Q: What does this face of the target, a hydrogenase maturation protease from Akkermansia, offer a binder? Here are the two chains to refer to.
Target sequence: MESEEYTEELRGCPVKGNAYPVLVLGVGNPLMGDDGIGVELAHRLQERDYGPLVHVEEGGTLGMTLLPLLEDADTVILLDAVKTGAAPGSVVTRSRDELPRHFSHVISPHQIGMKEVLGAAQLCGTLPRAITLVGVEARHTDFCQPMSAEVRGAMPQVLELVETLISRAVAEQEARKDAHA
Starting binder, a 70-residue minibinder: MSRRERRREIRRYIRREIRRVKEQLEATRKRKEDYFAKNDDEDNEKVYNFFEDVLKKLKEQLEKLEKLLQ

This is the structural model for those sequences.
Amino acid sequence: MESEEYTEELRGCPVKGNAYPVLVLGVGNPLMGDDGIGVELAHRLQERDYGPLVHVEEGGTLGMTLLPLLEDADTVILLDAVKTGAAPGSVVTRSRDELPRHFSHVISPHQIGMKEVLGAAQLCGTLPRAITLVGVEARHTDFCQPMSAEVRGAMPQVLELVETLISRAVAEQEARKDAHA
Amino acid sequence: MSRRERRREIRRYIRREIRRVKEQLEATRKRKEDYFAKNDDEDNEKVYNFFEDVLKKLKEQLEKLEKLLQ
Repeated sequence: MESEEYTEELRGCPVKGNAYPVLVLGVGNPLMGDDGIGVELAHRLQERDYGPLVHVEEGGTLGMTLLPLLEDADTVILLDAVKTGAAPGSVVTRSRDELPRHFSHVISPHQIGMKEVLGAAQLCGTLPRAITLVGVEARHTDFCQPMSAEVRGAMPQVLELVETLISRAVAEQEARKDAHA
Repeated sequence: MSRRERRREIRRYIRREIRRVKEQLEATRKRKEDYFAKNDDEDNEKVYNFFEDVLKKLKEQLEKLEKLLQ
């Protein structure tokens, strides 16, 4: 491959677009039982190549320091543990418009981090255009305890869902690019 | 894992979390300053209170973590 300039053009031009056309962000604490599912999913997804538009990041417990990353993203797929009262291992998705209601009705083991980060982005007018939360219902978030069987068992289903969302997001990015060409 | 090894692992984890909370405090302070440098009007009290609430939570978390090392 000899044209690096051509390759850089295909990764979404920084001049006219976000640095992260599609950002997959896993958050949570791997040392706290099922709260590590978001990071584990991100780690597994990082083992694959989804093309130049997709960036998979392990956000861990970085909290407010993630704000610039989110502000540079156009489409975000957020991976996290949730506690909504559903059966452990259940998988939920929430769009950007559903997030305010979601955060008002759930007890999240990590809600302080992402709720506040997204709130700051909203107040600053820099919220990503599209956000999909992919949540996995936690059984427990106990210190130094392993991920539960239910959450671990859900991983193949969740990975397949996330890859479908990634493919859809890439297609949307390419369609938007073509419409403005 | 020995009792001594577990104690070292726990303290390493706490120190790492302290560092991360301090980084969040810095990032939050900077974002607040940047916002008010650009926005001197509209709903500034709401934005001010939002950032102050986040800073308060982070400071409380930091104090809690620091006590665990004592």

A: It offers a mostly greasy surface with a few polar handholds. Two target helices form its core: one carries Met64, Thr65, Leu67 and Glu71, the other Glu116, Gly119, Ala120, Leu123 and Cys124. Loops beside them add Asn29, Leu31, Thr61, Leu62 and Gly63. The binder lays two helices across this face. Its first uses Tyr13, Arg20, Gln24, Ala27, Thr28, Arg31 and Tyr35; its second uses Phe50, Val54 and Lys57. All of this, structures and effects on binding alike, is computed, and no experiment has tested it.

Q: Begin in the middle of the binder's first helix. What does Gln24Ile do?

A: The modelled interface deteriorates, so the starting design remains the current lead. Gln24 lies against the target's Leu62, Gly63 and Met64, and its side chain hydrogen-bonds to the backbone of Met64. Isoleucine is greasy enough for those neighbors but cannot make that bond, which probably counts against it. The variant's pose is too uncertain to show what Ile24 touches instead.

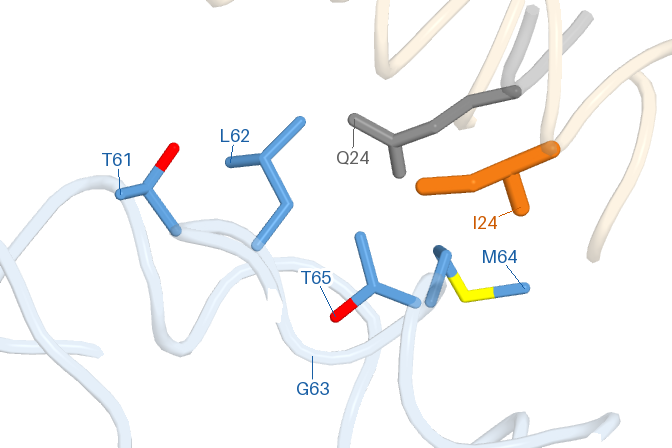
Close-up of Gln24Ile, with the old side chain in gray, the new one in orange and target residues Thr61, Leu62, Gly63, Met64 and Thr65 in blue. The close-ups each come from a single predicted structure, whose polar contacts are dashed; the description keeps to bonds found in a majority of the models.

Q: On the second helix, the next candidate is Phe50Met. How does it fare?

A: The modelled interface gets worse, and Phe50 stays. That ring rests on the target's Glu116, Gly119, Ala120 and Leu123, filling the space over one helix. Methionine is also hydrophobic, but it is slimmer and has no flat ring, so it may cover this patch less fully. The model does not settle on a dependable position for it.

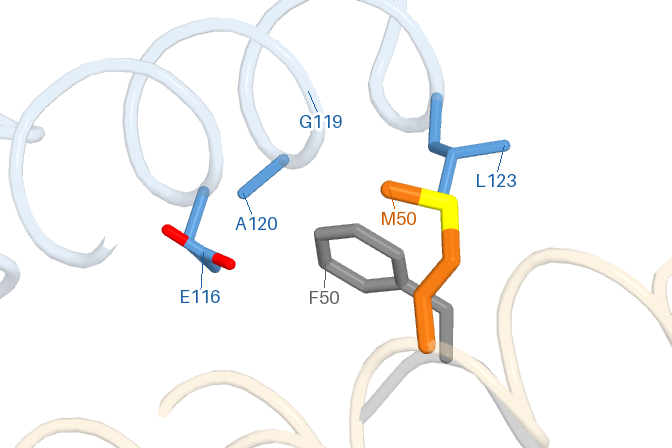
Phe50Met laid onto the earlier design's pose, near target residues Glu116, Gly119, Ala120 and Leu123.

Q: What about its neighbor, in Phe51Lys?

A: This mutation also makes the modelled interface deteriorate, and the lead is unchanged. Phe51 sits at the edge of the contact, only grazing the target's Ala120 and Cys124. Even so, a charged lysine is a poor match for two small, largely nonpolar neighbors, a likely reason for the loss. Its new contacts cannot be read with any assurance.

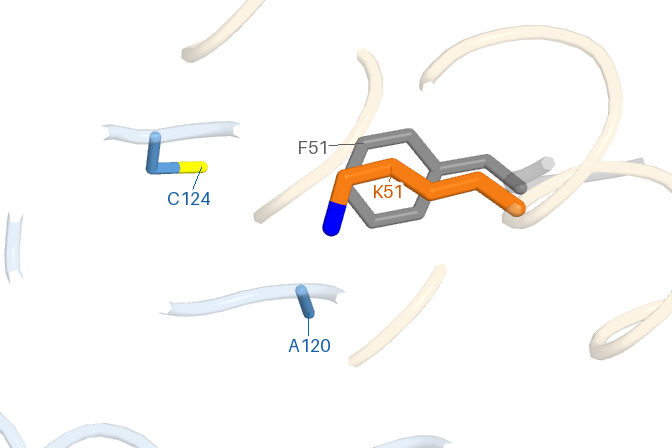
Phe51Lys laid onto the earlier design's pose, near target residues Ala120 and Cys124.

Q: Return to position 50, this time with a larger ring: Phe50Trp.

A: The modelled interface is again worse than the lead's, so phenylalanine is kept. Tryptophan preserves the aromatic character but is bulkier, and the surface formed by Glu116, Gly119, Ala120 and Leu123 may not have room for it. That is an inference from size alone, since the predicted pose is unreliable.

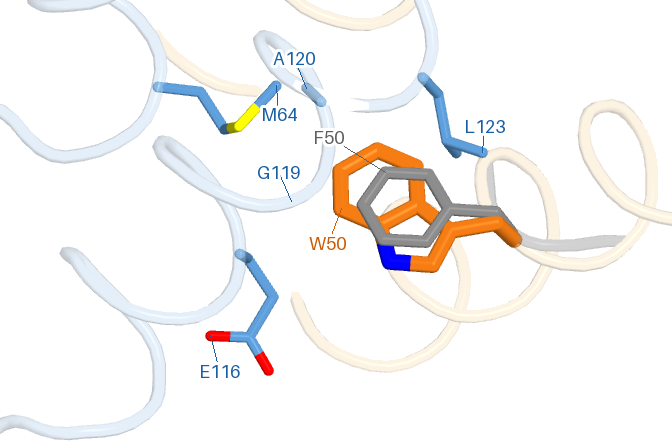
Phe50Trp laid onto the earlier design's pose, near target residues Met64, Glu116, Gly119, Ala120 and Leu123.

Q: Now a pair, one mutation on each helix: Glu23Asp+Phe50Met.

A: Together they weaken the modelled interface, and neither is carried forward. Glu23 makes only slight contact with the target's Thr65, and aspartate keeps its negative charge on a shorter side chain. Phe50 has far more to lose, and methionine does poorly there by itself. Still, the pair cannot show what Glu23Asp contributes, and no trustworthy contacts emerge for either new residue.

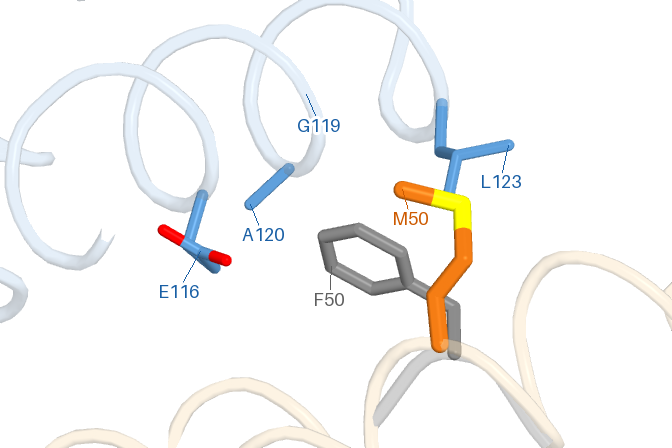
Phe50Met, from the paired candidate, laid onto the earlier design's pose near target residues Glu116, Gly119, Ala120 and Leu123.

Q: Ala27 is a very small residue facing the target. What happens with Ala27Arg?

A: The modelled interface deteriorates, and alanine remains in the lead. Ala27 rests on the target's Thr65, where the first helix comes close to the surface. Arginine brings a long, charged side chain to a place occupied by a single methyl group, so crowding is a reasonable suspicion. The model gives no clear view of where that side chain would go.

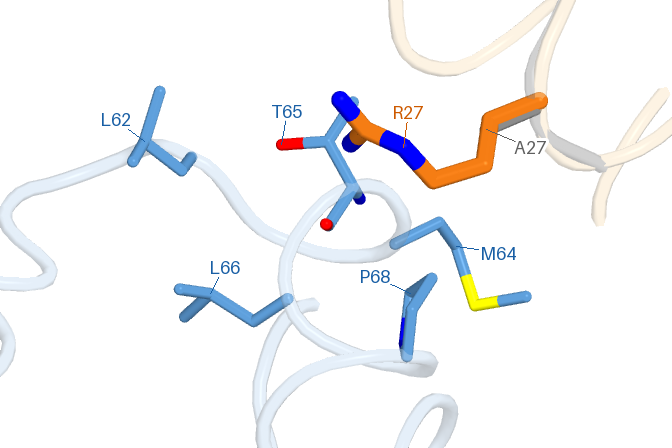
Ala27Arg laid onto the earlier design's pose, near target residues Leu62, Met64, Thr65, Leu66 and Pro68.

Q: Consider two contact residues at once, in Gln24Arg+Phe50Ser.

A: The modelled interface is poorer with this pair, and both original residues stay. Gln24 contributes its contacts with Leu62, Gly63 and Met64 and its bond to the Met64 backbone; Phe50 covers Glu116, Gly119, Ala120 and Leu123. Serine is small and polar, so it cannot replace the greasy surface of a phenylalanine. How much of the loss belongs to Arg24 is unresolved, and the pose is too doubtful to help.

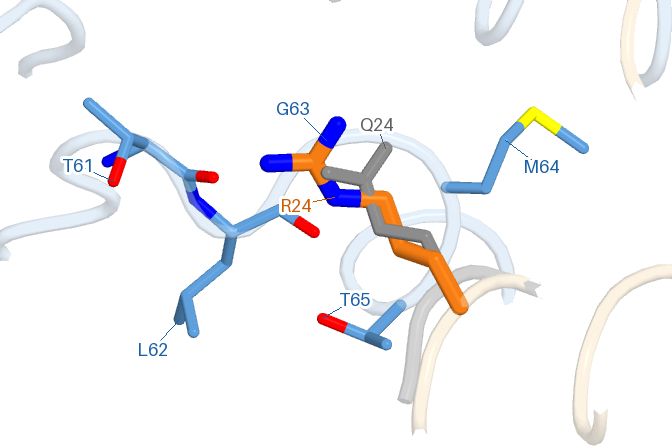
Gln24Arg, from the paired candidate, laid onto the earlier design's pose near target residues Thr61, Leu62, Gly63, Met64 and Thr65.

Q: What does Arg31Ala+Phe50Val do?

A: It makes the modelled interface deteriorate, leaving the lead as it was. Arg31 reaches across the target's Leu67 and Cys124 and forms a salt bridge with Glu71. Alanine has no charge with which to keep that bridge, while valine offers less bulk than phenylalanine over the Glu116 to Leu123 patch. Either change could be costly, but their shares cannot be separated, and the new contacts are not resolved.

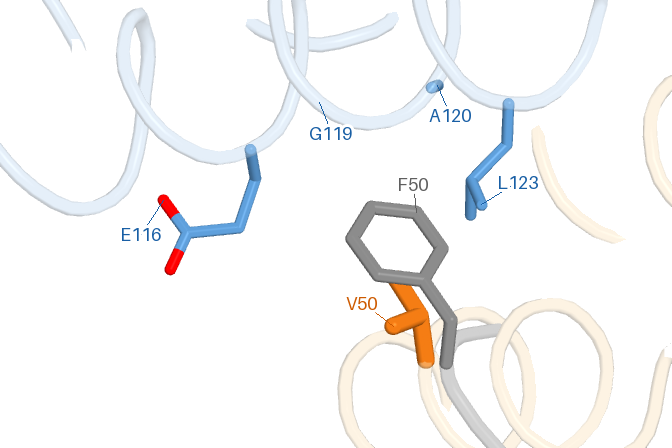
Phe50Val, from the paired candidate, laid onto the earlier design's pose near target residues Glu116, Gly119, Ala120 and Leu123.

Q: Position 24 again, with an aromatic residue that also carries a hydroxyl: Gln24Tyr.

A: The modelled interface worsens here too, and Gln24 is retained. Tyrosine can form hydrogen bonds, so polarity alone does not rule it out. It is, however, much bulkier than glutamine, and the space beside Leu62, Gly63 and Met64 may not accommodate it. Its placement is uncertain, so the fate of the Met64 bond is unknown.

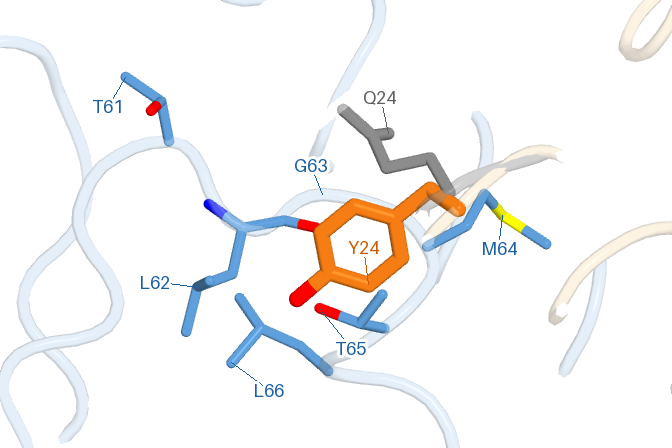
Gln24Tyr laid onto the earlier design's pose, near target residues Thr61, Leu62, Gly63, Met64, Thr65 and Leu66.

Q: Next, a candidate that alters two polar contacts: Arg20Asn+Lys57Arg.

A: The modelled interface improves, and both mutations enter the current lead. On the first helix, Arg20 hydrogen-bonds to the target's Thr61; Asn20 instead bonds to the Thr61 backbone and also lies against Leu62. On the second, Lys57 forms a salt bridge with Glu116; Arg57 keeps that bridge and adds contact with Ile112. Arginine's longer side chain plausibly helps it do both. Since the two changes arrive together, neither can claim the gain.

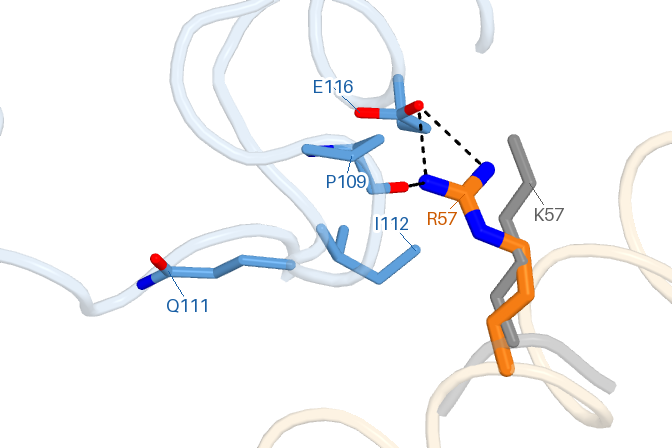
Close-up of Lys57Arg, from the paired candidate, with target residues Pro109, Gln111, Ile112 and Glu116.

Q: On this new lead, what does Arg31Leu do?

A: The modelled interface deteriorates, so Arg31 stays. Leucine still touches the target's Cys124, but contact with Leu67 and the salt bridge to Glu71 are gone. Gln24 gains a hydrogen bond to the Leu62 backbone, which does not make up the difference. An uncharged side chain leaves Glu71 without its partner, the likeliest reason for the loss.

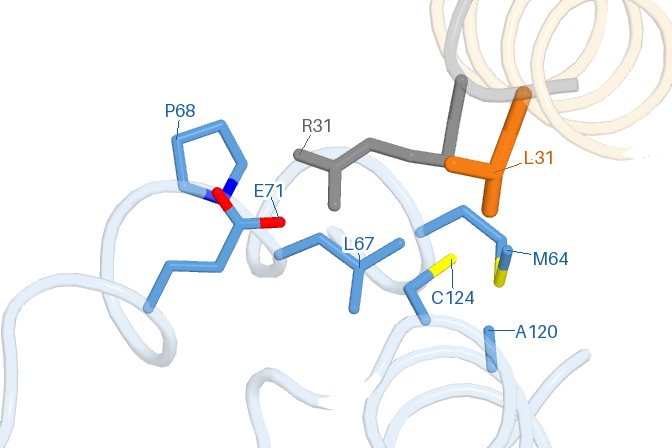
Close-up of Arg31Leu, with target residues Met64, Leu67, Pro68, Glu71, Ala120 and Cys124.

Q: And two adjacent mutations, Glu23Gln+Gln24Met?

A: The modelled interface deteriorates sharply, and the lead keeps both residues. Gln23 brushes Leu62 as well as Thr65, little different from Glu23. Met24 still packs against Leu62 and Gly63 but loses Met64, including the backbone bond, which methionine's side chain is poorly suited to make. Elsewhere, Asn20 loses its bond to the Thr61 backbone, and Thr28 and Val54 both lose contact with Met64; Tyr13 gains Phe143. The damage is broad, but the pair does not reveal which mutation starts it.

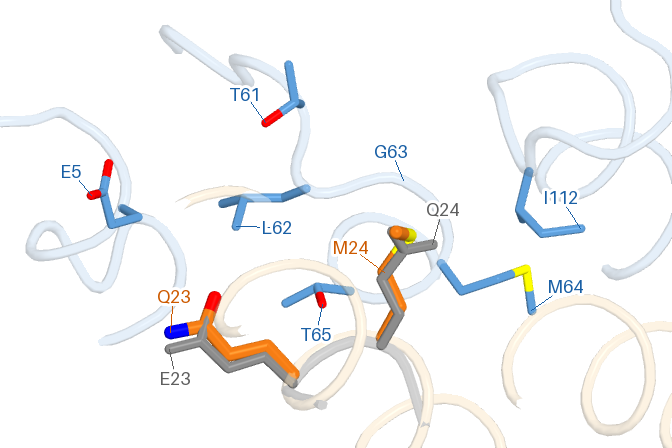
Gln24Met+Glu23Gln, with the old binder laid onto the new pose and target residues Glu5, Thr61, Leu62, Gly63, Met64, Thr65 and Ile112.

Q: What if both polar residues along this stretch become smaller, in Asn20Ser+Gln24Asn?

A: The result is another large deterioration of the modelled interface, and neither mutation is kept. Asn20 bonds to the Thr61 backbone and touches Leu62, while Gln24 serves Leu62, Gly63 and Met64. Serine and asparagine remain polar but are shorter, so reach may be the problem. No reliable contacts are predicted for them, and their separate effects stay unknown.

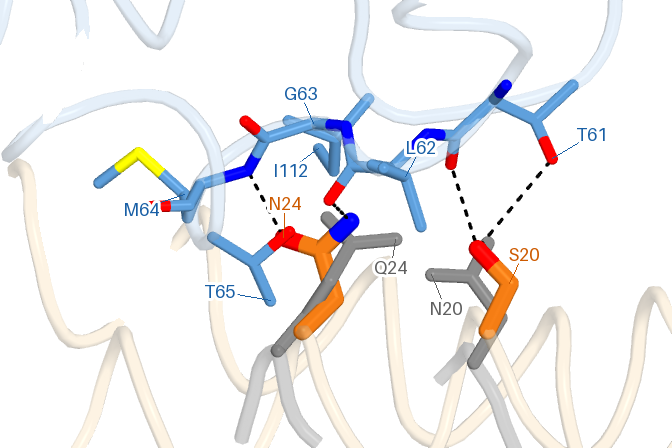
Close-up of Gln24Asn+Asn20Ser, with target residues Thr61, Leu62, Gly63, Met64, Thr65 and Ile112.

Q: Nearer the start of the first helix is Ile10, which has no steady contact with the target. What does Ile10Leu do?

A: The modelled interface improves, and Leu10 joins the lead. It now packs against the target's Phe143, a match of greasy side chain to aromatic ring. Ile and Leu are equally hydrophobic in broad terms, so the difference probably lies in their shape. On the second helix, Lys46 also gains contact with Leu123 and Phe51 with Cys124, though why those distant contacts appear is not evident.

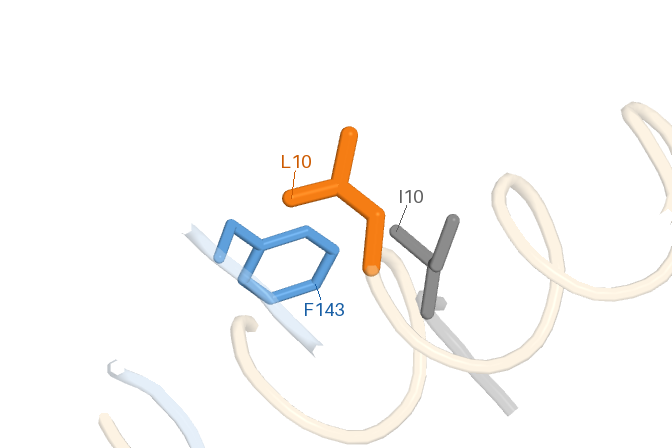
Close-up of Ile10Leu, with target residue Phe143.

Q: Position 27 once more, now with a hydrophobic residue: Ala27Phe.

A: The modelled interface deteriorates, and alanine is retained. In the lead, Ala27 only skims the target's Met64 and Thr65. Phe27 makes more contact, covering Met64, Thr65, Leu67 and Pro68, yet Thr28 loses Met64 and Phe51 loses Ala120. The larger ring may gain its own contacts at its neighbors' expense.

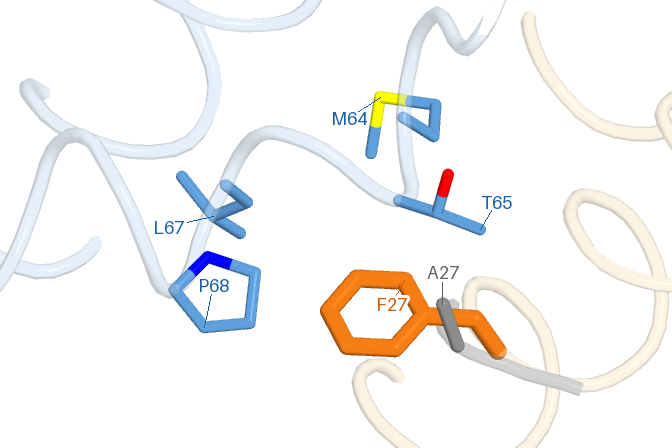
Close-up of Ala27Phe, with target residues Met64, Thr65, Leu67 and Pro68.

Q: What about Asp34Asn, near the end of the first helix?

A: The modelled interface deteriorates strongly, so Asp34 stays. Neither Asp34 nor Asn34 has a steady contact with the target. Ala27 packs more firmly on Thr65, but Lys46 loses Leu123 and Phe51 loses Cys124. The mutation removes a negative charge, yet these contacts do not explain why that should matter so much.

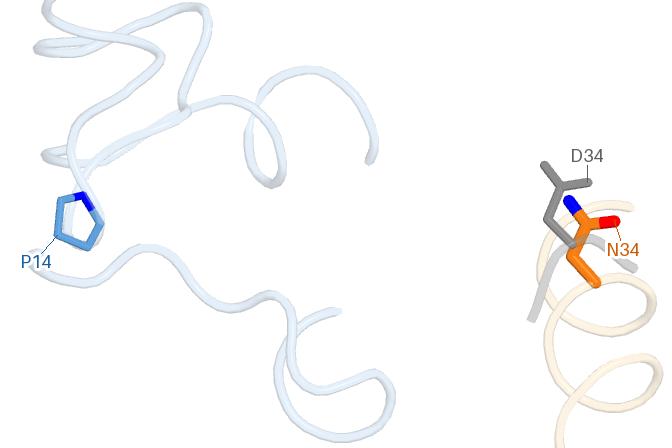
Close-up of Asp34Asn, with target residue Pro14.

Q: At the beginning of the first helix, what does Arg6Tyr do?

A: The modelled interface improves, and Tyr6 is carried forward. Arg6 uses its side chain to hydrogen-bond to the backbone of the target's Phe143. Tyr6 gives up that bond and packs on Phe143 itself. Contact between two aromatic residues is a plausible reason for the gain.

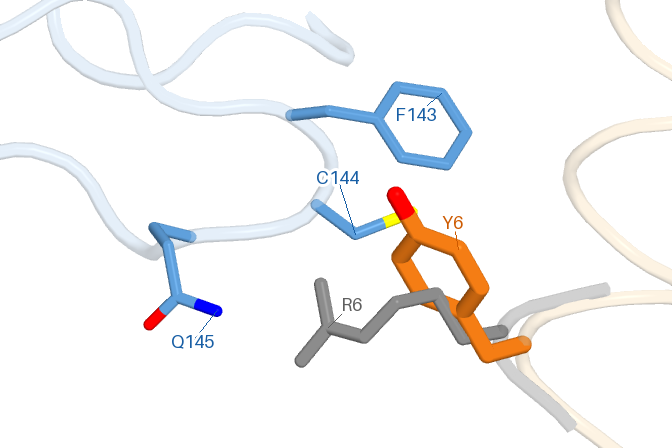
Close-up of Arg6Tyr, with target residues Phe143, Cys144 and Gln145.

Q: Which design is the overall best, and how far has it come?

A: It is the lead carrying Arg6Tyr, Ile10Leu, Arg20Asn and Lys57Arg, and its modelled interface is a large improvement on the starting one.
Final binder sequence: MSRREYRRELRRYIRREIRNVKEQLEATRKRKEDYFAKNDDEDNEKVYNFFEDVLKRLKEQLEKLEKLLQ

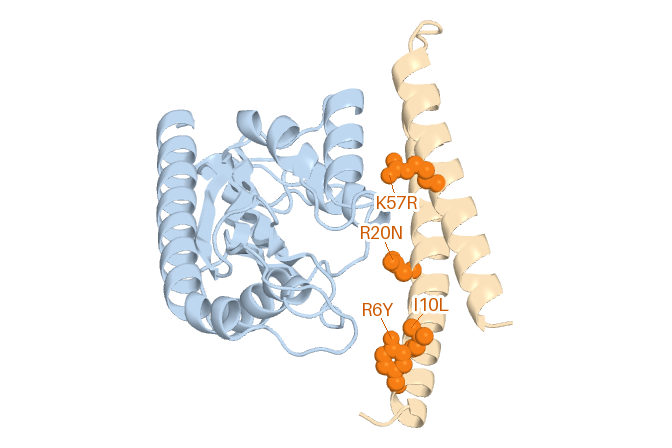
The whole final complex, with the target in pale blue, the binder in pale orange and the side chains that differ from the start as orange spheres.

Q: So what does this target want from a binder?

A: The predictions favor a greasy, well-fitted contact pinned by a few polar bonds. At position 50, phenylalanine outperforms methionine and tryptophan directly; serine and valine also fare badly, though only in pairs. Phe51 is better left aromatic than made lysine. Near the target's Phe143, Tyr6 and Leu10 are each favored in single swaps.

Position 24 wants glutamine, which combines contact with Leu62, Gly63 and Met64 with a bond to the Met64 backbone. Every replacement tried does worse, but only isoleucine and tyrosine are tested alone. Arg31 suits Glu71 through its positive charge, as the leucine swap suggests. Asn20 and Arg57 are favored as a pair, serving the Thr61 backbone and Glu116, with their individual value unsettled.

What to avoid is bulk at position 27, where both arginine and phenylalanine do worse than alanine, and loss of the charge at Arg31. Asp34 is also best left alone, even though its contacts do not say why.